The binder covers a surface of a protein-tyrosine-phosphatase that is made mostly of loops, where an exposed phenylalanine lies among acidic side chains and several arginines. The binder is a nanobody (VHH), and it meets this surface with its three complementarity-determining regions (CDRs) and part of its framework.

Target sequence: MGSSKFAIYPLEVGAGQVALSPIPGRSGAYETDLSAVLHWAPDLVLTMTTQSELDRMGATNFGDDLAAVGIQWRHLPIVDFGAPDNHIKAMWGEVSRGSADVLANSGKILIHCFGGCGRSGMVALRLMVEAGEAPDLALKRLRQTRPCAVETEDQQEWAANPSV

Starting nanobody: EVQLVESGGGLVQPGGSLTLSCAASGSTISDYSLAWYRQAPGKKRELVAGIDPDGYANYMDSVKGRFTISRDNAKNSVYLQMNSLRAEDTAVYYCAAKKYLGDLGSSLYWGQGTLVTVSS

Structure prediction before any mutation:
Amino acid sequence: MGSSKFAIYPLEVGAGQVALSPIPGRSGAYETDLSAVLHWAPDLVLTMTTQSELDRMGATNFGDDLAAVGIQWRHLPIVDFGAPDNHIKAMWGEVSRGSADVLANSGKILIHCFGGCGRSGMVALRLMVEAGEAPDLALKRLRQTRPCAVETEDQQEWAANPSV
Amino acid sequence: EVQLVESGGGLVQPGGSLTLSCAASGSTISDYSLAWYRQAPGKKRELVAGIDPDGYANYMDSVKGRFTISRDNAKNSVYLQMNSLRAEDTAVYYCAAKKYLGDLGSSLYWGQGTLVTVSS
């Protein structure tokens, strides 16, 4: 039951939805996990894992598989335990604007890392704060949906402070 | 629940080397992600290096090529080999561990720290 099962954990953000999930392939069957993603039908997927994490789980082609069915994919590789480095921070402005557009049109964003907890929780919290939610309340609400969301102080700090 | 104890810190000259060790007890570490953090005086604790259960390592830019994180699951331990040490590497170094628990929250465990002083 628990950690071997792929699941998508959605919550409302602005006019749309954000969801957290583990890396597809973590269940041992990438195609099954991909099918669950496609069934949820996100408009945008943000992948927080490194390429080596994707390769290990059989998810090397995840971006291409999403593109084949018209789902936007943005890859923002962040090391485990990590928060955005200078490269990811430089990309964030564009990713943030694209995410806000999706949410404003009542769209759906899937955000995943390896476990669907730290790195993906951080990015979900950042989007909630950018949508106008108070950081402490946003984090409590996020953790009602995904209790493990946001694993480190650095992750919380980046997410809660959109000026940085 | 896992307990972590660091060792190997000390005083070293610039350009020198040290190996930090972190011994785990209470649980086996084979399915944990492990990391070294450091905290310099007056600064926030920052990630130095991490290593996942499969042995894939990541490093902060300033230590790449100088530091190596490794794990020995049979000895229930994680290590940080620090070479070419610089004054800015002076800090208390902490071992950290996390285990992903599916629908339950992750538990992040910390050691007590070991002091590394790099002075000319």
């Amino acid at each position: 039951m628990g950690s071997s099962k792929f699941a998508i954990y959605p919550l409302e953000v602005g006019a749309g939805q954000v969801a957290l999930s583990p890396i597809p392939g973590r269940s041992g069957a990438y195609e099954t996990d991909l099918s669950a993603v496609l069934h949820w039908a996100p408009d945008l997927v943000l992948t927080m894992t490194t390429q080596s994490e994707l390769d290990r789980m059989g998810a090397t082609n995840f971006g291409d598989d999403l593109a084949a069915v018209g789902i936007q994919w943005r890859h923002l590789p962040i090391v485990d335990f990590g928060a955005p480095d200078n490269h990811i921070k430089a990309m964030w402005g564009e990713v943030s604007r694209g995410s806000a557009d999706v949410l404003a049109n009542s769209g759906k964003i899937l955000i995943h890392c390896f476990g669907g907890c730290g790195r993906s929780g951080m990015v979900a919290l950042r989007l909630m704060v950018e949508a106008g939610e108070a950081p402490d309340l946003a984090l409590k609400r996020l953790r009602q949906t995904r209790p493990c969301a946001v694993e480190t102080e650095d992750q919380q700090e980046w997410a809660a402070n959109p000026s940085v | 629940e896992v307990q972590l104890v660091e060792s190997g810190g000390g005083l070293v000259q610039p350009g020198g080397s040290l190996t930090l060790s972190c011994a785990a007890s209470g649980s086996t570490i084979s399915d944990y992600s492990l990391a070294w953090y450091r905290q310099a005086p007056g600064k926030k604790r920052e990630l130095v290096a991490g290593i996942d259960p499969d042995g894939y390592a990541n490093y902060m830019d300033s230590v790449k090529g100088r530091f190596t994180i490794s794990r020995d699951n049979a000895k229930n331990s994680v290590y940080l080999q620090m070479n070419s040490l610089r004054a800015e590497d002076t800090a208390v170094y902490y071992c950290a561990a996390k285990k992903y628990l599916g629908d339950l929250g992750s538990s992040l465990y910390w050691g007590q720290g070991t002091l590394v002083t790099v002075s000319s």

Residues are numbered sequentially along each chain, without an antibody numbering scheme. All structures and all changes in binding are computed, and none has been checked by experiment.

At the start, binder residues S33, A35, L47, K98 and L108 surround target F81. CDR2 engages target R56, while CDR3 reaches target R26, D80, R146 and E151. Each step mutates the working design, the best so far, and is compared with it.

## Step 1: N58H

Binder N58, in CDR2, rests against target V79. With histidine in its place, computed binding goes up, and N58H enters the working design.

H58 keeps the V79 contact, adds one with target D80 and hydrogen-bonds to the D80 backbone. The larger polar ring probably secures the loop that carries target F81. Elsewhere, binder Y100 gains packing against target F114, and binder D103 loses its packing against target Y9.

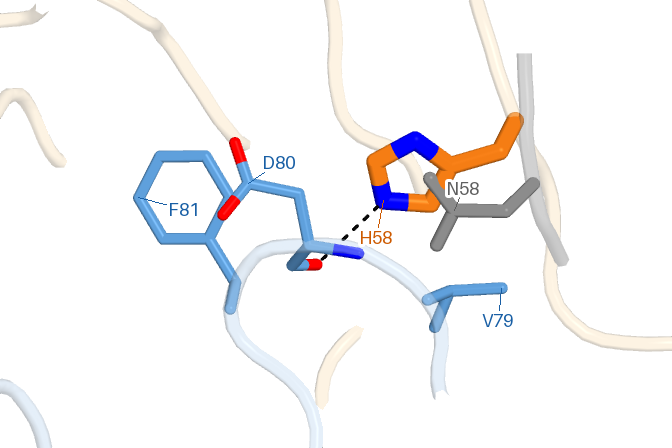
N58H beside target V79, D80 and F81, with the old side chain in gray, the new one in orange and target residues in blue. The close-ups each come from a single predicted structure, whose polar contacts are dashed; the text goes by what most predictions agree on, which may be fewer bonds.

## Step 2: S33L+Y100F

In the binder, S33 of CDR1 touches target F81, and Y100 of CDR3 lies against target F114. The double mutant ranks far lower and is discarded.

It cannot be placed reliably on the target. Leucine may crowd F81, or the loss of the tyrosine hydroxyl may cost hydrogen bonding, but the two effects are not separated.

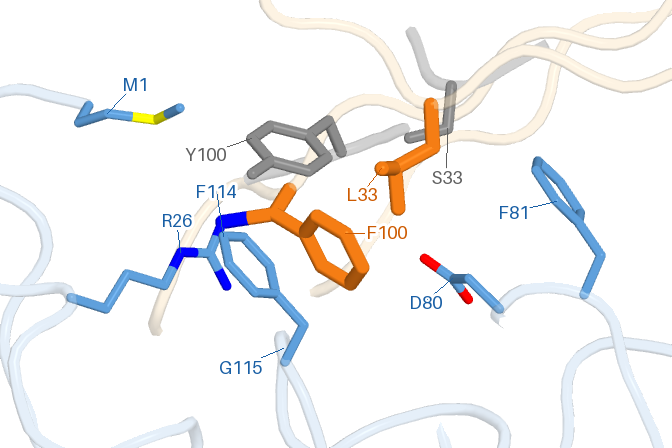
S33L+Y100F, with target residues including R26, F81 and F114.

## Step 3: L108I

Isoleucine replaces binder L108, a CDR3 residue in contact with target F81 and T152. Computed binding goes down, so leucine stays.

I108 still meets F81 but exchanges T152 for target E151, and binder Y37 comes into contact with F81. Since the two side chains are similarly hydrophobic, shape is the likely cause: a branch nearer the backbone may fit less well.

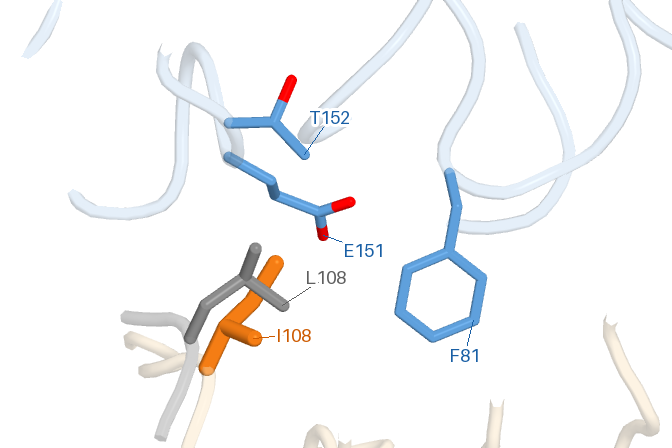
L108I with target F81, E151 and T152.

## Step 4: Y100E+L104S

Both mutations fall in CDR3, where Y100 contacts target F114 and L104 only grazes target P147 and C148. This variant ranks higher, and both mutations are carried forward.

E100 forms a salt bridge with target R26, S104 has no lasting contact, and binder S106 settles against target C148. Pairing a carboxylate with arginine is a plausible source of the gain, although removing the leucine may also contribute.

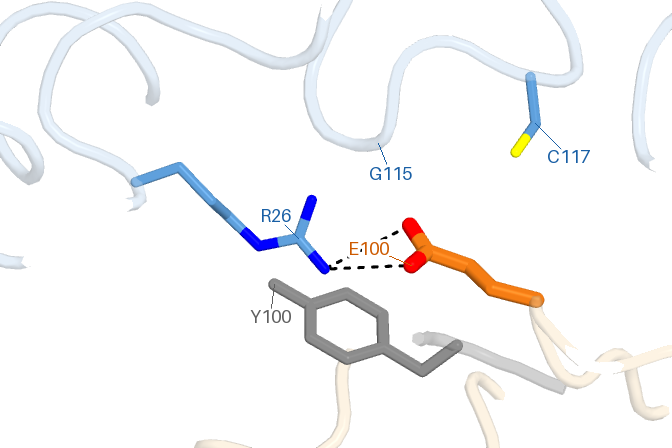
Y100E near target R26, G115 and C117, with the old binder superimposed on the new pose.

## Step 5: K99R

Binder K99, in CDR3, has no persistent partner on the target. Changing it to arginine leaves computed binding about the same, and the working design keeps lysine.

R99 finds no partner either, as might be expected when the charge is conserved at a position outside the contact surface.

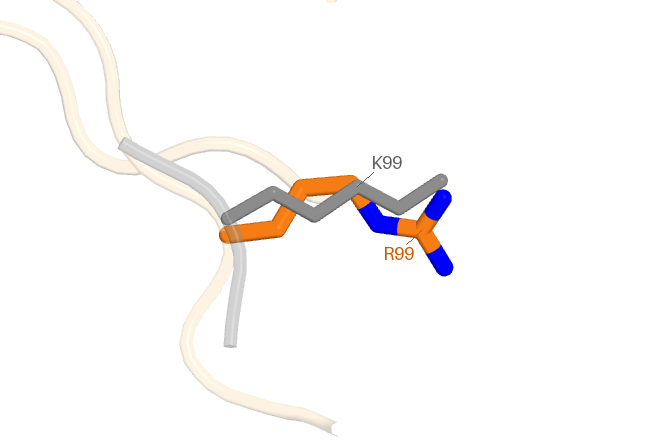
K99R, with no target residue near enough to be drawn.

## Step 6: Y56L

The CDR2 residue Y56 lies against target R56. When it becomes leucine, computed binding goes down sharply, and the mutation is rejected.

L56 loses that contact and merely brushes target S52. A salt bridge from binder D54 to target R56 and a contact from binder E100 to target F114 appear without compensating. A broad aromatic face probably suits the flat guanidinium group of arginine better than an aliphatic side chain does.

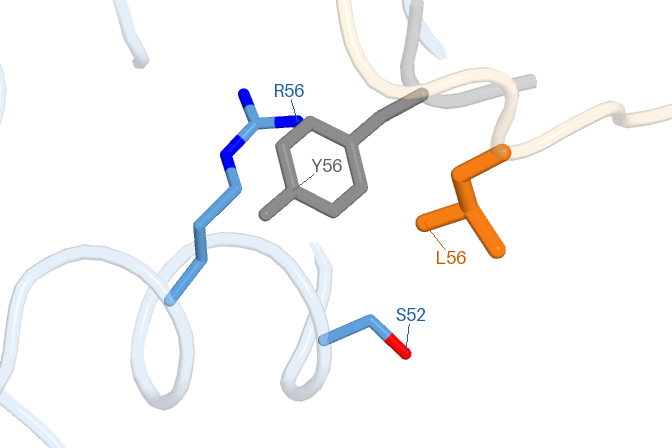
Y56L with target S52 and R56.

## Step 7: H58D+S106D

Binder H58 contacts target V79 and D80 and bonds to the D80 backbone, while S106 in CDR3 touches target C148. With aspartate at both positions the design ranks lower, and neither mutation is kept.

D58 retains only V79. D106 makes marginal contact with target R143, V150, E151 and Q156, and binder G105 gains a backbone hydrogen bond with target P147. The new carboxylates may be repelled by target D80 and E151, and either could account for the decline.

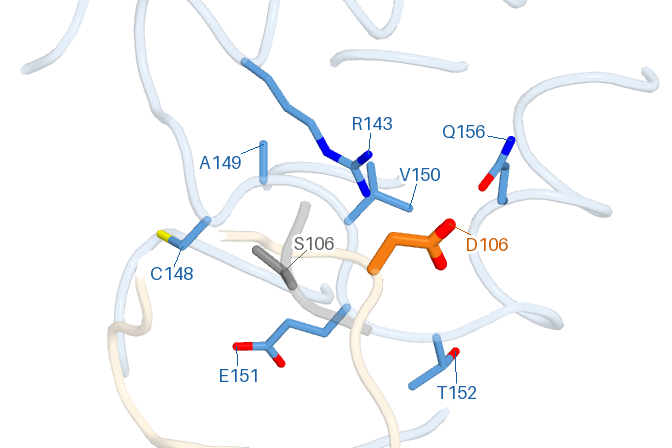
S106D among target residues including R143, C148, E151 and Q156.

## Step 8: L108F

Binder L108, still against target F81 and T152, now becomes phenylalanine. Computed binding goes up, and the working design takes on L108F.

F108 keeps both partners. In addition, framework Y37 of the binder meets F81, and binder E100 meets target C148. The Y37 contact also appears with isoleucine, so it is unlikely to explain the gain alone. More probably, the larger aromatic ring fills the space beside F81 better than either aliphatic residue.

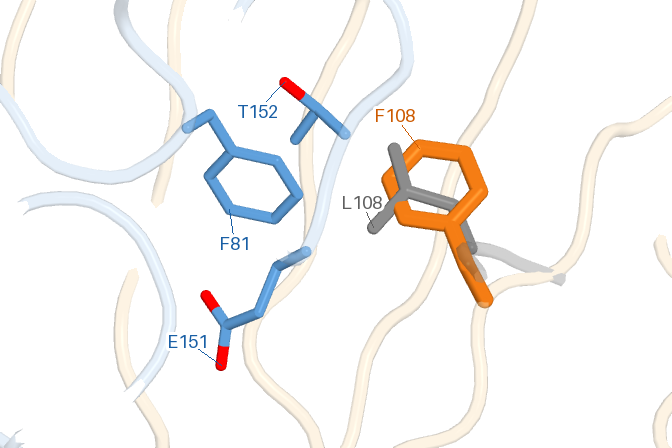
L108F with target F81, E151 and T152.

## Step 9: L34I

In CDR1, L34 has only a glancing contact with target F81. The isoleucine variant ranks about level with the working design and is not adopted.

I34 is just as peripheral to F81, which suggests that the interface is insensitive to this small change of shape.

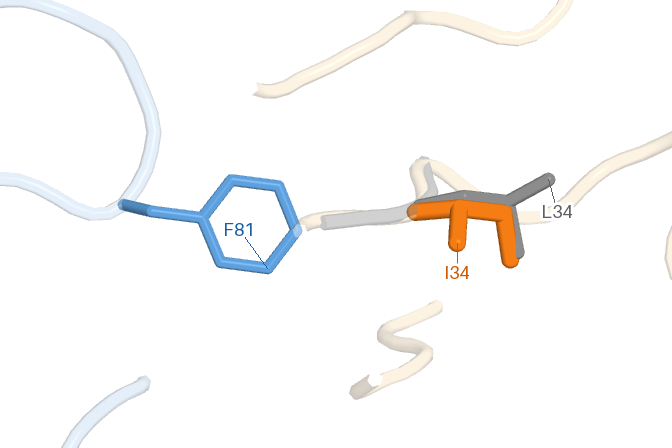
L34I near target F81.

## Step 10: K98N+G105M

Binder K98, in CDR3, forms salt bridges with target D80 and E151 and lies along F81 and E151. G105, in the same loop, lightly touches target P147 and C148. Mutating both sends computed binding far down, and the working design is unchanged.

No dependable model of the complex emerges. Asparagine removes the charge that pairs with the target's acids, and methionine adds bulk where there was no side chain. Either might be responsible.

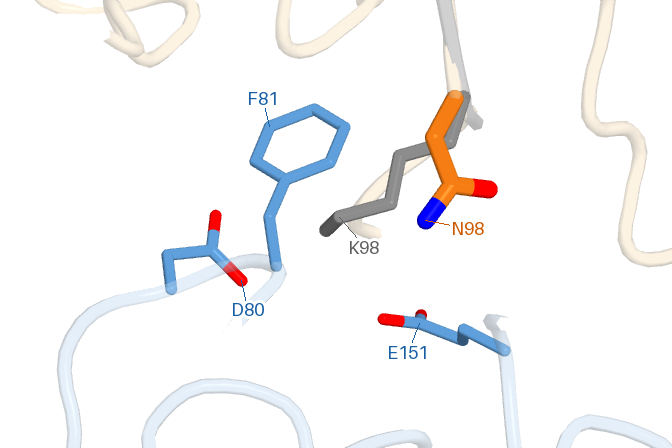
K98N with target D80, F81 and E151, the variant superimposed on the earlier design's pose.

## Step 11: L101E

Glutamate replaces L101, a CDR3 residue without a stable target contact. Computed binding is essentially unchanged, and leucine is retained.

E101 also stays unengaged. Unlike its neighbour E100, it appears poorly placed to reach a target arginine.

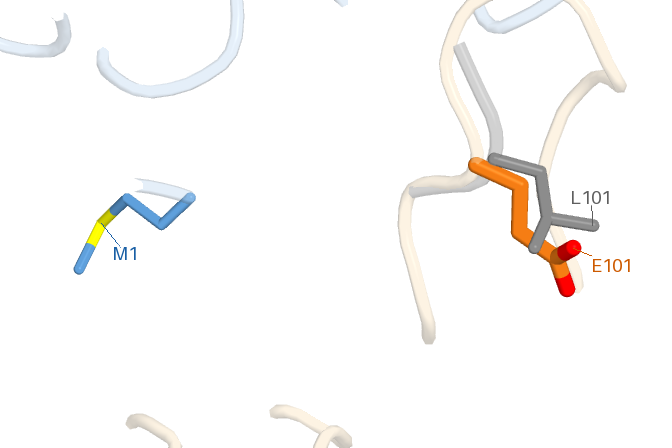
L101E with target M1.

## Step 12: D103I

In the working design, D103 of CDR3 sits at the fringe of target Y9, R146 and P147. The isoleucine variant ranks lower and is set aside.

I103 keeps only a faint contact with P147. Such marginal contacts explain little, although losing a negative charge near R146 may matter.

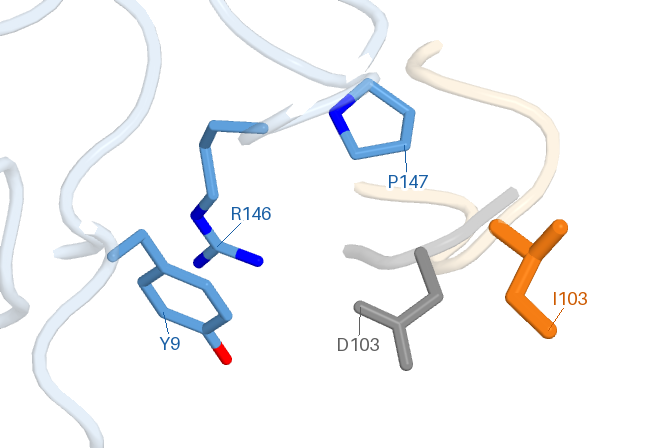
D103I with target Y9, R146 and P147.

## Step 13: G105M

Binder G105, just within reach of target P147 and C148, is now mutated alone. Computed binding goes down by a large margin, so glycine remains.

M105 packs against both residues, but binder E100 and S106 lose their contacts with C148. Methionine may displace the loop or prevent a backbone conformation that glycine allows. Because G105M is so damaging alone, the loss in step 10 cannot be assigned to K98N.

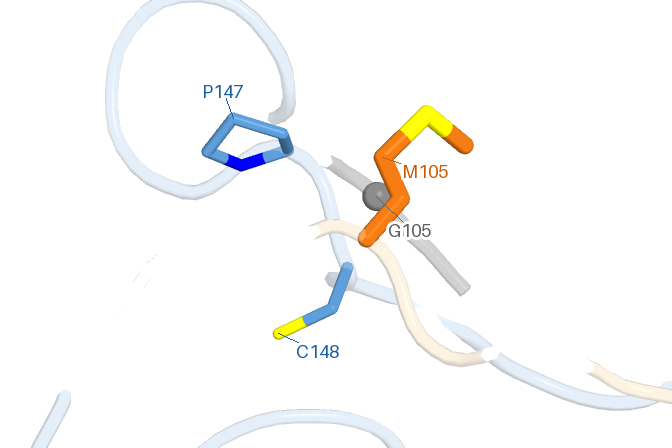
G105M with target P147 and C148.

## Step 14: Y56H

Histidine replaces binder Y56, whose ring rests on target R56. The variant ranks far lower, and tyrosine is kept.

H56 still contacts the arginine. Binder E100 shifts from target C148 to G115, while binder G102 and D103 gain hydrogen bonds to target R146 and Y9, respectively. These contacts do not explain so large a loss. Together with Y56L, the result suggests a need for the larger, electron-rich ring of tyrosine.

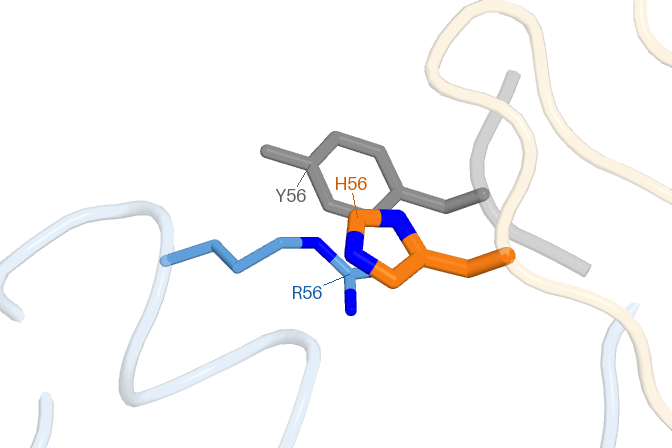
Y56H beside target R56.

## Step 15: K98A+F108N

Binder K98 bridges target D80 and E151, binder F108 touches target T152, and both flank target F81. With alanine and asparagine in their places, computed binding goes down steeply, and the pair is discarded.

The variant has no trustworthy pose. It probably suffers from losing both a charge and nonpolar surface around F81, though the share of each mutation is unknown.

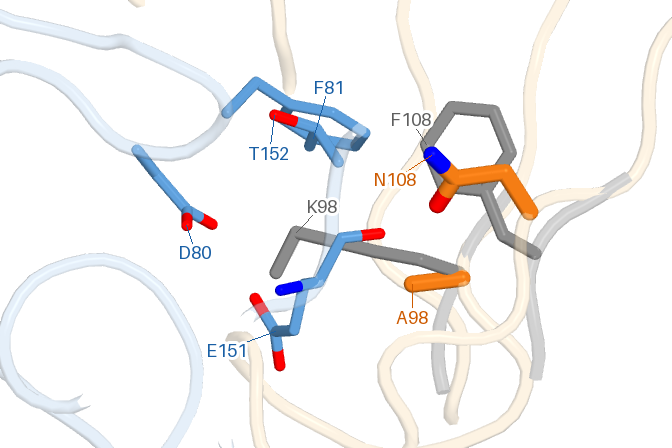
K98A+F108N with target D80, F81, E151 and T152, the variant superimposed on the earlier design's pose.

## The resulting design and the target's preferences

The best design overall is the one reached in step 8, N58H+Y100E+L104S+L108F. It ranks far higher than the starting nanobody, and its interface is predicted with confidence.

Final sequence: EVQLVESGGGLVQPGGSLTLSCAASGSTISDYSLAWYRQAPGKKRELVAGIDPDGYAHYMDSVKGRFTISRDNAKNSVYLQMNSLRAEDTAVYYCAAKKELGDSGSSFYWGQGTLVTVSS

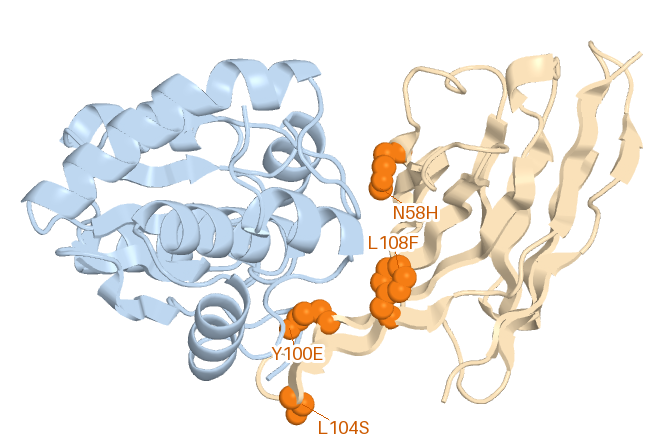
The final complex, with the target in pale blue, the binder in pale orange and the side chains that differ from the start as orange spheres.

The predictions favor a binder that encloses target F81, here with S33, A35, Y37, L47, K98 and F108. At binder position 108, phenylalanine is preferred to leucine, and leucine to isoleucine. In CDR2, they favor tyrosine at 56 against target R56, and histidine at 58, where it can hydrogen-bond to the backbone of target D80.

Complementary charges surround this core in the model. Binder K98 pairs with target D80 and E151, binder E100 with target R26 and R146, binder D52 with target R56, and binder K44 with target D154 and E157. No step isolates the contribution of any of these pairs.

The predictions argue against leucine or histidine at binder position 56, bulk at 105 and isoleucine at 103. They also disfavor S33L+Y100F, paired aspartates at 58 and 106, and both combinations that remove K98. The mutations tried at 34, 99 and 101, which make little or no contact with the target, leave computed binding about where it is.